Editing a nanobody against a Legionellales methyltransferase

The starting design is a nanobody modelled against a loop-rich patch of a SAM-dependent methyltransferase from a Legionellales bacterium. Every structure and outcome here comes from prediction, and none from experiment. Residues are numbered sequentially along each chain, not by an antibody scheme.

Target sequence: MSKFSWGWGHSFKNYLLMFDLQDNELQEPILDVAAGASSFNAEMHGRGYYVVSADPLYALSMPDLKLKIDRMGQTLRQWIEQHKAQFLLRDKAAFEDLIAKQKAMANIFIQDFQEGVYAKRYVADPLPNLSFSHAQYALALCANFLFDGPYAKDMDFQLKAILEMCRVAREVRIFPLLDDSGEVSQHVAPLMAVLQSKNYGVEIREVPFHLQKNGNAMLRVWSNECQL

Starting nanobody: QVKLEESGGGSVQAGGSLRLSCAASGHTSNAWGMGWFRQVPGKEREGVARIFIGGGATWYADSVRDRFTISQDNAKNTVYLQMNSLKLEDTAIYYCTLRAFPSRSSPLSIEVWGQGTQVTVSS

Modelled complex:
Amino acid sequence: MSKFSWGWGHSFKNYLLMFDLQDNELQEPILDVAAGASSFNAEMHGRGYYVVSADPLYALSMPDLKLKIDRMGQTLRQWIEQHKAQFLLRDKAAFEDLIAKQKAMANIFIQDFQEGVYAKRYVADPLPNLSFSHAQYALALCANFLFDGPYAKDMDFQLKAILEMCRVAREVRIFPLLDDSGEVSQHVAPLMAVLQSKNYGVEIREVPFHLQKNGNAMLRVWSNECQL
Amino acid sequence: QVKLEESGGGSVQAGGSLRLSCAASGHTSNAWGMGWFRQVPGKEREGVARIFIGGGATWYADSVRDRFTISQDNAKNTVYLQMNSLKLEDTAIYYCTLRAFPSRSSPLSIEVWGQGTQVTVSS
């Protein structure tokens, strides 16, 4: 079992802060990649916005999905307890509140899932192979996936994943940039250099979300050709 | 540049059905969304149903969920609104809308509105 699974569930409010989302950006179609059990899709949908979520998790039956989400939540709790020094949690109450909120977000996702699949808001696509057309989305968001866990040491996969997201969206945002040690991944700088050499714009931007000590920045990637 | 032509409005008794159509013509290559808004005179426009052209993802207002269905015919650049089990409160002017990304020939974000079609539900 990996030290950190893909299993962070984040709310709409967290996504706004993690990705510095502005009101005008919410009005355009957004792809949430490796979205897991986040409630972002359900909450955006309830507000009348266009969001599609992509994650191979969505191919599971409902019983297997519920079991997987429960295990992911247990793994997250254990990981935070073992790595408290990486987190800006004031006390035990703040920690328990975080865990309770994660469970509440996952329940919102579960309640929405069947309707969302019927409405084509959830697609069982894995990175780096998405089933979408070129520039189909304004933004692709990738939370808590790319730089930690099973792909943390695989820069070739990370590059392929970023390029695929850039194919289907006009801009890509990735948060956080931390590896399993809680430090900025050593791959971030080389990836930015390679992307720049391929005529992509890149930026590390400080964001208002700050749960992990070094995790308050996102990577933005956009094609200079697609901006026009 | 983009023109929307609505059709299918009219009068119907409560419990009845109508089907609205909206055909888009002109420069539609950057279109990503189409949908319907409605307006009762003296009130703000409200969203009714929307469809994401690329993937077919749909959205419905709570007041019409399970009674209205939005669909698209990509070959004709047309969206439809099937309205079933119509109620008196569905009486409004229905506007088709189209959203598109900016392009070199259209550098501003585009939201296009049709002229509207009247739907009247009587008891």
């Amino acid at each position: 079992m990996s030290k950190f699974s893909w299993g962070w569930g984040h709310s709409f409010k967290n996504y706004l802060l993690m990705f510095d989302l502005q009101d005008n950006e919410l009005q355009e179609p957004i792809l949430d990649v490796a979205a897991g059990a986040s409630s972002f899709n359900a909450e955006m949908h309830g507000r009348g916005y266009y969001v599609v979520s992509a994650d191979p998790l969505y191919a599971l039956s409902m019983p297997d999905l519920k079991l997987k989400i429960d295990r992911m939540g247990q793994t997250l709790r254990q990981w935070i307890e073992q790595h408290k020094a990486q987190f800006l949690l004031r006390d035990k109450a703040a920690f328990e509140d975080l865990i309770a909120k994660q469970k509440a977000m996952a329940n919102i996702f579960i309640q929405d899932f069947q309707e969302g699949v019927y409405a084509k808001r959830y697609v069982a696509d894995p990175l780096p192979n998405l089933s979408f057309s070129h520039a189909q989305y304004a933004l692709a968001l990738c939370a808590n996936f790319l730089f930690d866990g099973p792909y943390a040491k695989d820069m070739d996969f990370q590059l392929k994943a970023i390029l695929e997201m850039c194919r289907v969206a006009r801009e890509v945002r990735i948060f956080p940039l931390l590896d399993d040690s809680g430090e900025v991944s050593q791959h971030v700088a080389p990836l930015m250099a390679v992307l720049q050499s391929k005529n992509y714009g890149v930026e590390i931007r400080e964001v208002p979300f700050h749960l992990q000590k070094n995790g308050n920045a996102m990577l933005r990637v956009w094609s200079n050709e697609c901006q026009l | 540049q983009v023109k929307l032509e609505e059709s299918g409005g009219g009068s119907v008794q409560a419990g009845g059905s109508l089907r609205l159509s909206c055909a888009a013509s002109g420069h539609t290559s950057n279109a990503w969304g189409m949908g319907w808004f409605r307006q009762v005179p003296g009130k703000e426009r409200e969203g009714v149903a929307r469809i994401f052209i690329g993937g077919g993802a749909t959205w419905y207002a709570d007041s019409v969920r399970d009674r209205f269905t939005i669909s698209q015919d990509n070959a004709k650049n047309t969206v439809y609104l099937q309205m079933n089990s119509l109620k008196l409160e569905d009486t409004a002017i229905y506007y088709c809308t189209l959203r598109a990304f900016p392009s070199r020939s259209s550098p501003l974000s585009i939201e296009v509105w049709g002229q509207g079609t009247q739907v009247t539900v009587s008891s």

In the binder's CDR1, Trp32 rests on target Glu28, Pro29 and Tyr50. CDR2 also meets Pro29 and Tyr50, and reaches target His45, Gly48, Ala119, Gln136 and Tyr137. In CDR3, Phe101 lies against target Pro29, Ala138 and Arg170, while framework Arg65 forms a salt bridge with target Glu115. Each variant edits the binder and is compared with the reference, the best design so far.

The first variant has leucine in place of Ile51, alanine in place of Gly54, tryptophan in place of Arg104 and leucine in place of Ser109. Ile51's backbone hydrogen-bonds to target Tyr50, and the others graze target Gln136, Leu228 and Glu28, respectively. After these CDR2 and CDR3 edits, how well does the nanobody bind?

Probably far less well than before. No reliable pose emerges, so the contacts cannot show which edit is responsible.

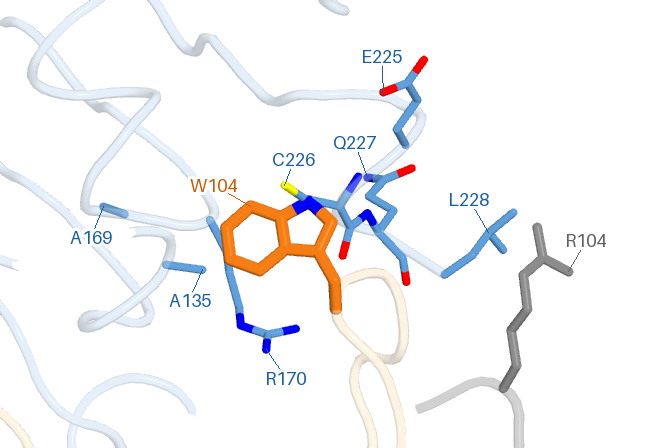
Tryptophan (orange) in place of Arg104 (gray), with target residues including Arg170 and Leu228 in blue. Only one of the repeated predictions is pictured each time, with dashes for its possible hydrogen bonds; the description keeps to bonds found in a majority of the models.

Gly55 in CDR2 brushes target Lys120 and Gln136. Does asparagine in its place make a stronger binder than the reference, or a weaker one?

A stronger one, by prediction, and it becomes the reference. Asn55 hydrogen-bonds to target Tyr50 and the Lys120 backbone, probably reaching partners that glycine cannot. The pose shifts, adding a salt bridge from binder Arg99 to target Glu28 and CDR3 backbone bonds to target Arg170.

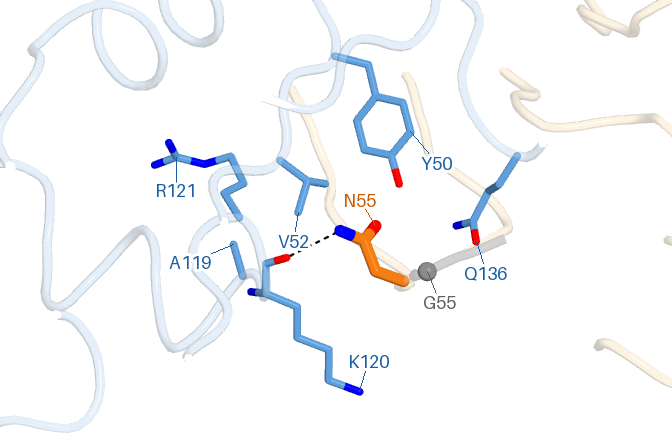
Asparagine in place of Gly55, with target Tyr50, Lys120 and Gln136.

Arg50 in CDR2 hydrogen-bonds to the backbone of target Gly48. Where does a variant with leucine in its place stand?

Far behind the reference in predicted binding, without a dependable pose. Leucine's side chain cannot donate a hydrogen bond, which may explain the drop.

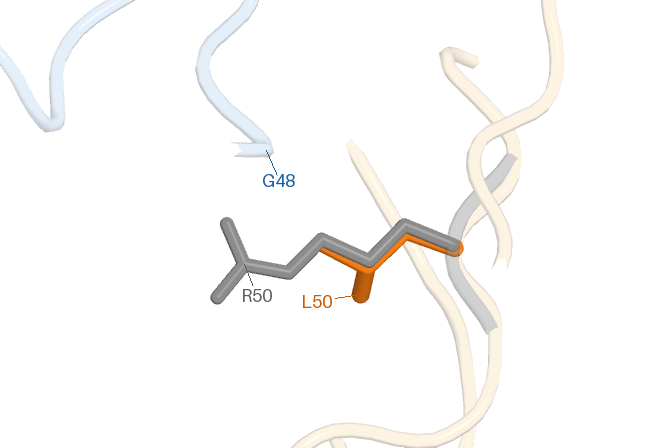
Leucine in place of Arg50, with target Gly48.

Ser109 in CDR3 now hydrogen-bonds to target Glu28 through both backbone and side chain. What verdict describes the predicted effect on binding of glycine in its place?

Decline. Gly109 makes no lasting contact, the pose moves and binder Arg99 loses its salt bridge. The serine hydroxyl seems to help hold CDR3 against the target's carboxylate.

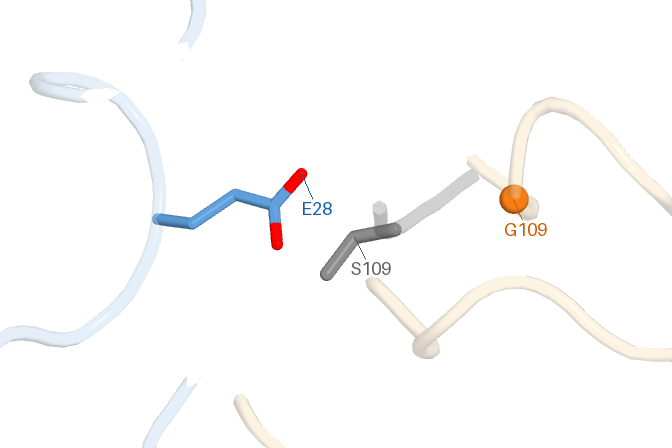
Glycine in place of Ser109, with target Glu28.

Might aspartate in place of that same Ser109, the partner of target Glu28, weaken binding?

Yes, weaker binding is predicted. Asp109 finds no steady partner, and the shifted pose again lacks the Arg99 salt bridge. Charge repulsion may contribute, though the missing hydroxyl would account for both this result and glycine's.

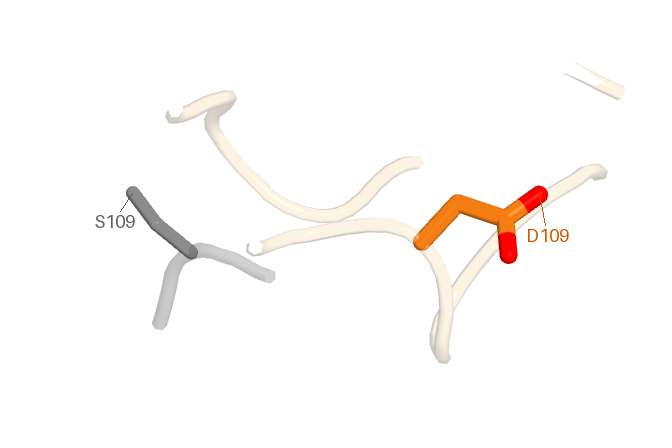
Aspartate in place of Ser109.

In CDR2, Thr58 skims target His45, while Trp59 lies against target His45 and Gly48 and bonds to the His45 backbone. With serine in place of Thr58 and glutamate in place of Trp59, how well does the nanobody bind?

Probably much less well, and no convincing pose appears. Losing the broad indole ring is a plausible cause, but the tryptophan edit is not tested alone.

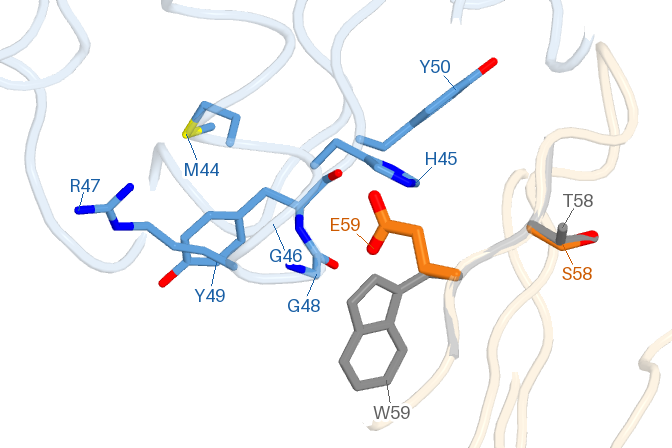
Serine in place of Thr58 and glutamate in place of Trp59, with target His45 and Gly48.

Phe52 in CDR2 now leans on target Tyr50. Which better describes a variant with leucine in its place, stronger or weaker?

Stronger, according to the prediction, and the edit is carried forward. Leu52 settles on target Pro29 as the pose shifts. Binder Arg50, Asn55 and Ala57 gain packing against target Tyr50, Phe132 and Lys120, respectively, although the Arg99 salt bridge goes. A smaller hydrophobic side chain may let CDR2 seat more closely.

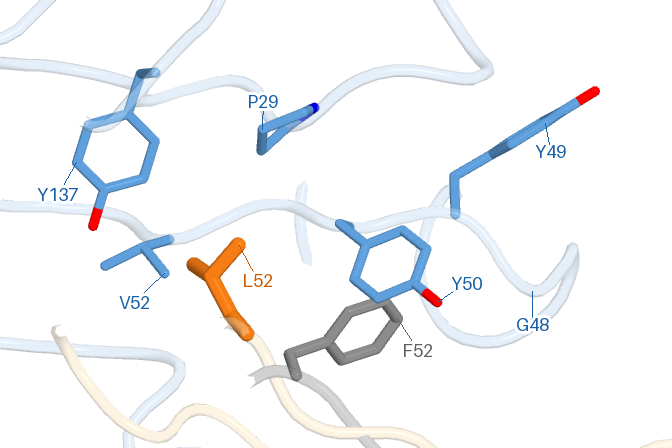
Leucine in place of Phe52, with target Pro29, Tyr50 and Tyr137.

Binder Thr58 now shares a backbone-to-backbone hydrogen bond with target Ala119. Where does serine in its place leave the design?

About level with the reference in predicted binding, so threonine stays. Ser58 keeps the bond, which presumably has no need of threonine's methyl group. This also casts suspicion on the tryptophan edit in the earlier pair, albeit in a different reference.

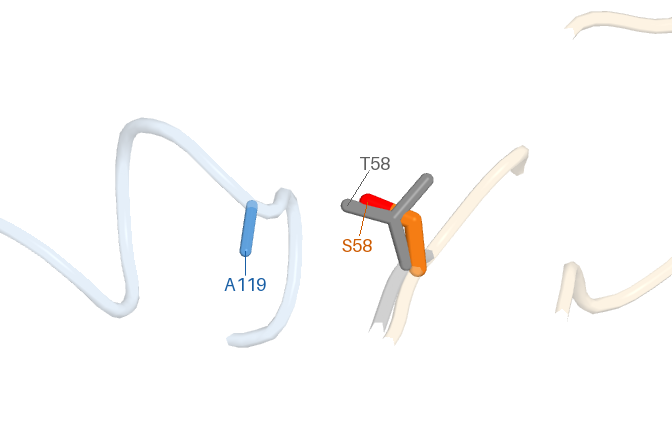
Serine in place of Thr58, with target Ala119.

Binder Leu52 touches target Pro29, Gly56 and Thr58 sit by target Ala119, and Phe101 spans target Glu28, Pro29, Gln136 to Ala138, and Arg170. What is the predicted effect on binding of isoleucine in place of Leu52, asparagine in place of Gly56, leucine in place of Thr58 and aspartate in place of Phe101?

Decline. It is large and leaves no trustworthy pose. Putting a charge where a ring was packed is probably costly, but any of these edits could contribute.

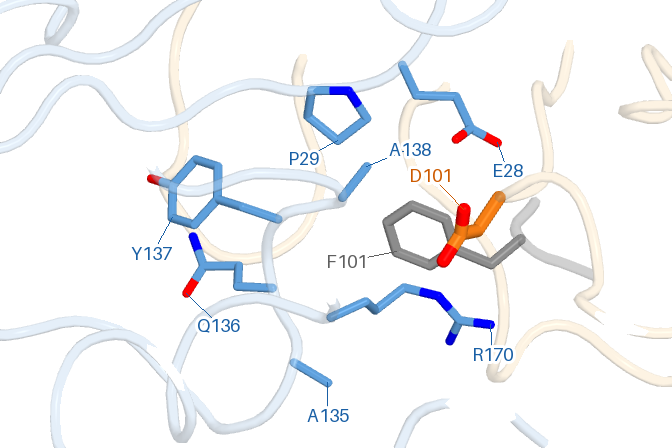
Aspartate in place of Phe101, with target Pro29, Ala138 and Arg170.

Another variant has isoleucine in place of Thr28, glutamine in place of Leu52, proline in place of Phe101 and glutamate in place of Leu108. Binder Thr28 and Leu108 have no steady contacts, whereas Leu52 and Phe101 both meet target Pro29. Might this weaken binding?

Yes, it is predicted to be far weaker, and the binder cannot be placed with confidence. Lost hydrophobic packing around target Pro29 is one possible reason, though no edit is isolated.

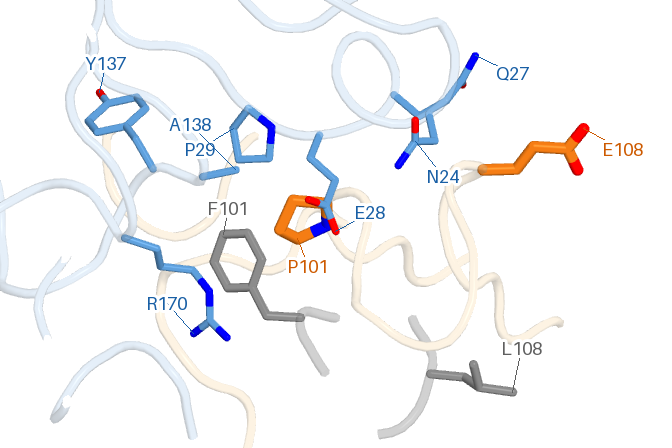
Proline in place of Phe101 and glutamate in place of Leu108, with target Glu28, Pro29 and Arg170.

Binder Trp32 covers target Glu28, Pro29 and Tyr50, and binder Ser109 hydrogen-bonds to that glutamate. With valine in place of each, how well does the nanobody bind?

Probably far worse than before, with no reliable pose. Valine offers neither a wide ring nor a hydroxyl, so both edits may hurt.

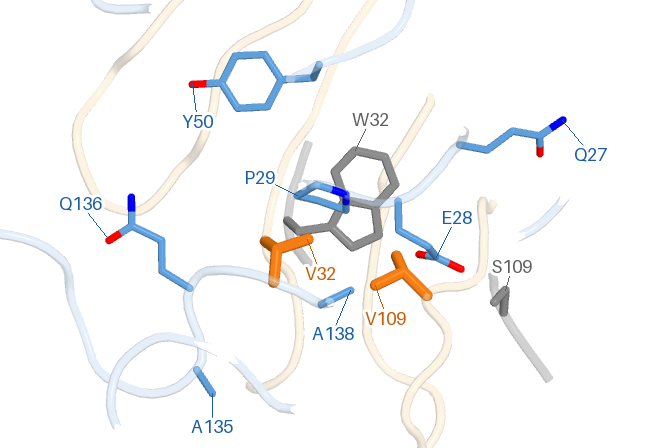
Valine in place of both Trp32 and Ser109, with target Glu28, Pro29 and Tyr50.

In CDR3, Pro102's backbone bonds to target Arg170, and Leu108 has no regular partner. Do leucine in place of Pro102 and arginine in place of Leu108 give a stronger binder or a weaker one?

A stronger one is expected, and both edits join the reference. Leu102 has no steady contact and Arg108 only grazes target Glu28, but the backbones of binder Ser103, Arg104 and Ser106 now bond to target Arg170. Removing proline may let the loop rearrange, or a positive charge may suit the nearby glutamate; the effects cannot be separated.

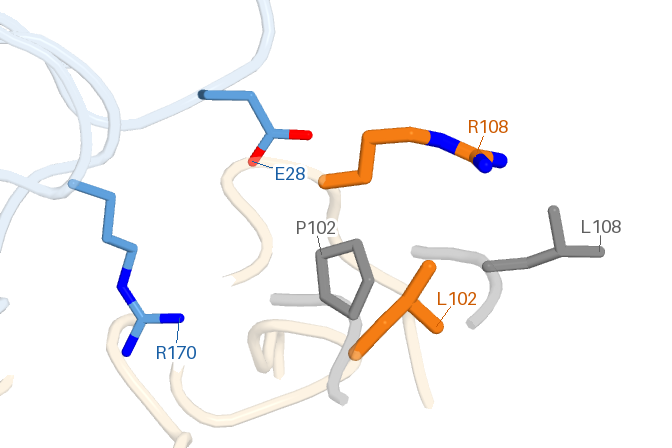
Leucine in place of Pro102 and arginine in place of Leu108, with target Glu28 and Arg170.

Binder Gly54 lightly touches target Gln136, and binder Arg99 bonds to the backbone of target Gln27. Where does a variant with leucine in place of Gly54 and alanine in place of Arg99 stand?

Far behind the reference in computed binding, with its pose uncertain. Leucine may crowd CDR2, and alanine cannot supply arginine's hydrogen bond. Either could matter.

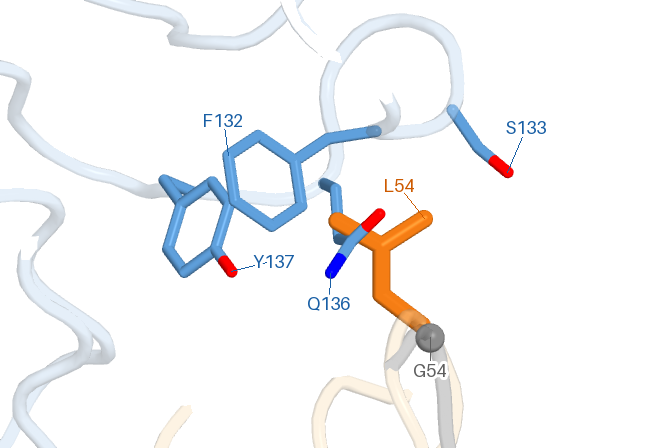
Leucine in place of Gly54, with target Phe132, Gln136 and Tyr137.

Ala100 in CDR3 has no stable contact with the target. What binding change is predicted for methionine in its place?

None. Met100 likewise finds no partner, which probably explains the similar result, and alanine stays.

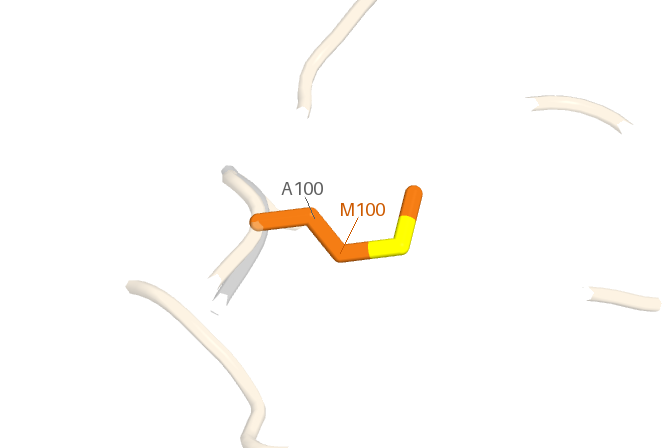
Methionine in place of Ala100.

Binder Asn55 bonds to the target's Lys120 backbone and touches its Phe132, Pro107 rests on target Ala138, and binder Gly33 and Ile110 lack steady contacts. Might leucine in place of Gly33, tyrosine in place of Asn55, threonine in place of Pro107 and tyrosine in place of Ile110 weaken binding?

No, predicted binding is in fact stronger, and all are kept. Tyr55 lies against target Val52, Lys120 and Phe132 and hydrogen-bonds with Lys120. Leu33 reaches target Tyr50, Thr107 stays on target Ala138, and Tyr110 has no steady partner. The added packing plausibly helps, but no single edit can take the credit.

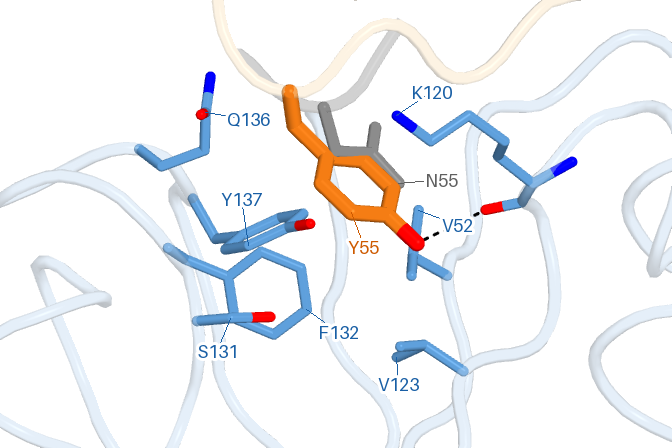
Tyrosine in place of Asn55, with target Val52, Lys120 and Phe132.

This variant is the best overall, with a confidently modelled interface and far better predicted binding than the start.

Final nanobody: QVKLEESGGGSVQAGGSLRLSCAASGHTSNAWLMGWFRQVPGKEREGVARILIGYGATWYADSVRDRFTISQDNAKNTVYLQMNSLKLEDTAIYYCTLRAFLSRSSTRSYEVWGQGTQVTVSS

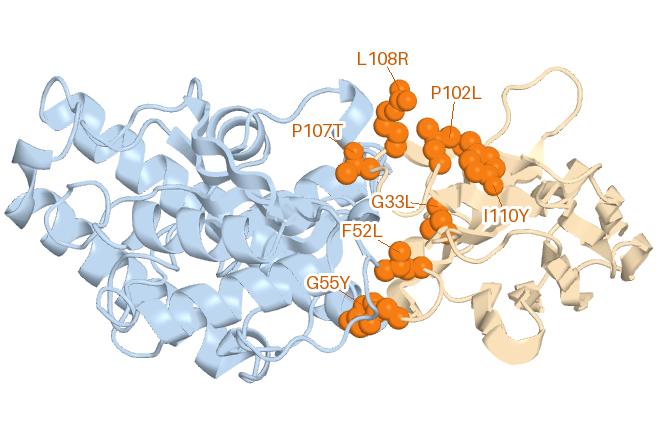
The whole final complex, with the target pale blue, the binder pale orange and side chains that differ from the start as orange spheres.

Against this target, the predictions favor aromatic side chains at binder positions 32 and 101, around target Pro29. In CDR2 they favor arginine at 50, leucine over phenylalanine at 52, and probably tryptophan at 59. Position 55 benefits from a side chain that both packs and hydrogen-bonds near target Lys120, while 58 accepts threonine or serine. In CDR3 they favor serine at 109 for target Glu28, and a backbone able to bond to target Arg170. They disfavor leucine at binder position 50, glycine or aspartate at 109, and combinations that strip the rings from 32, 59 or 101 or enlarge Gly54.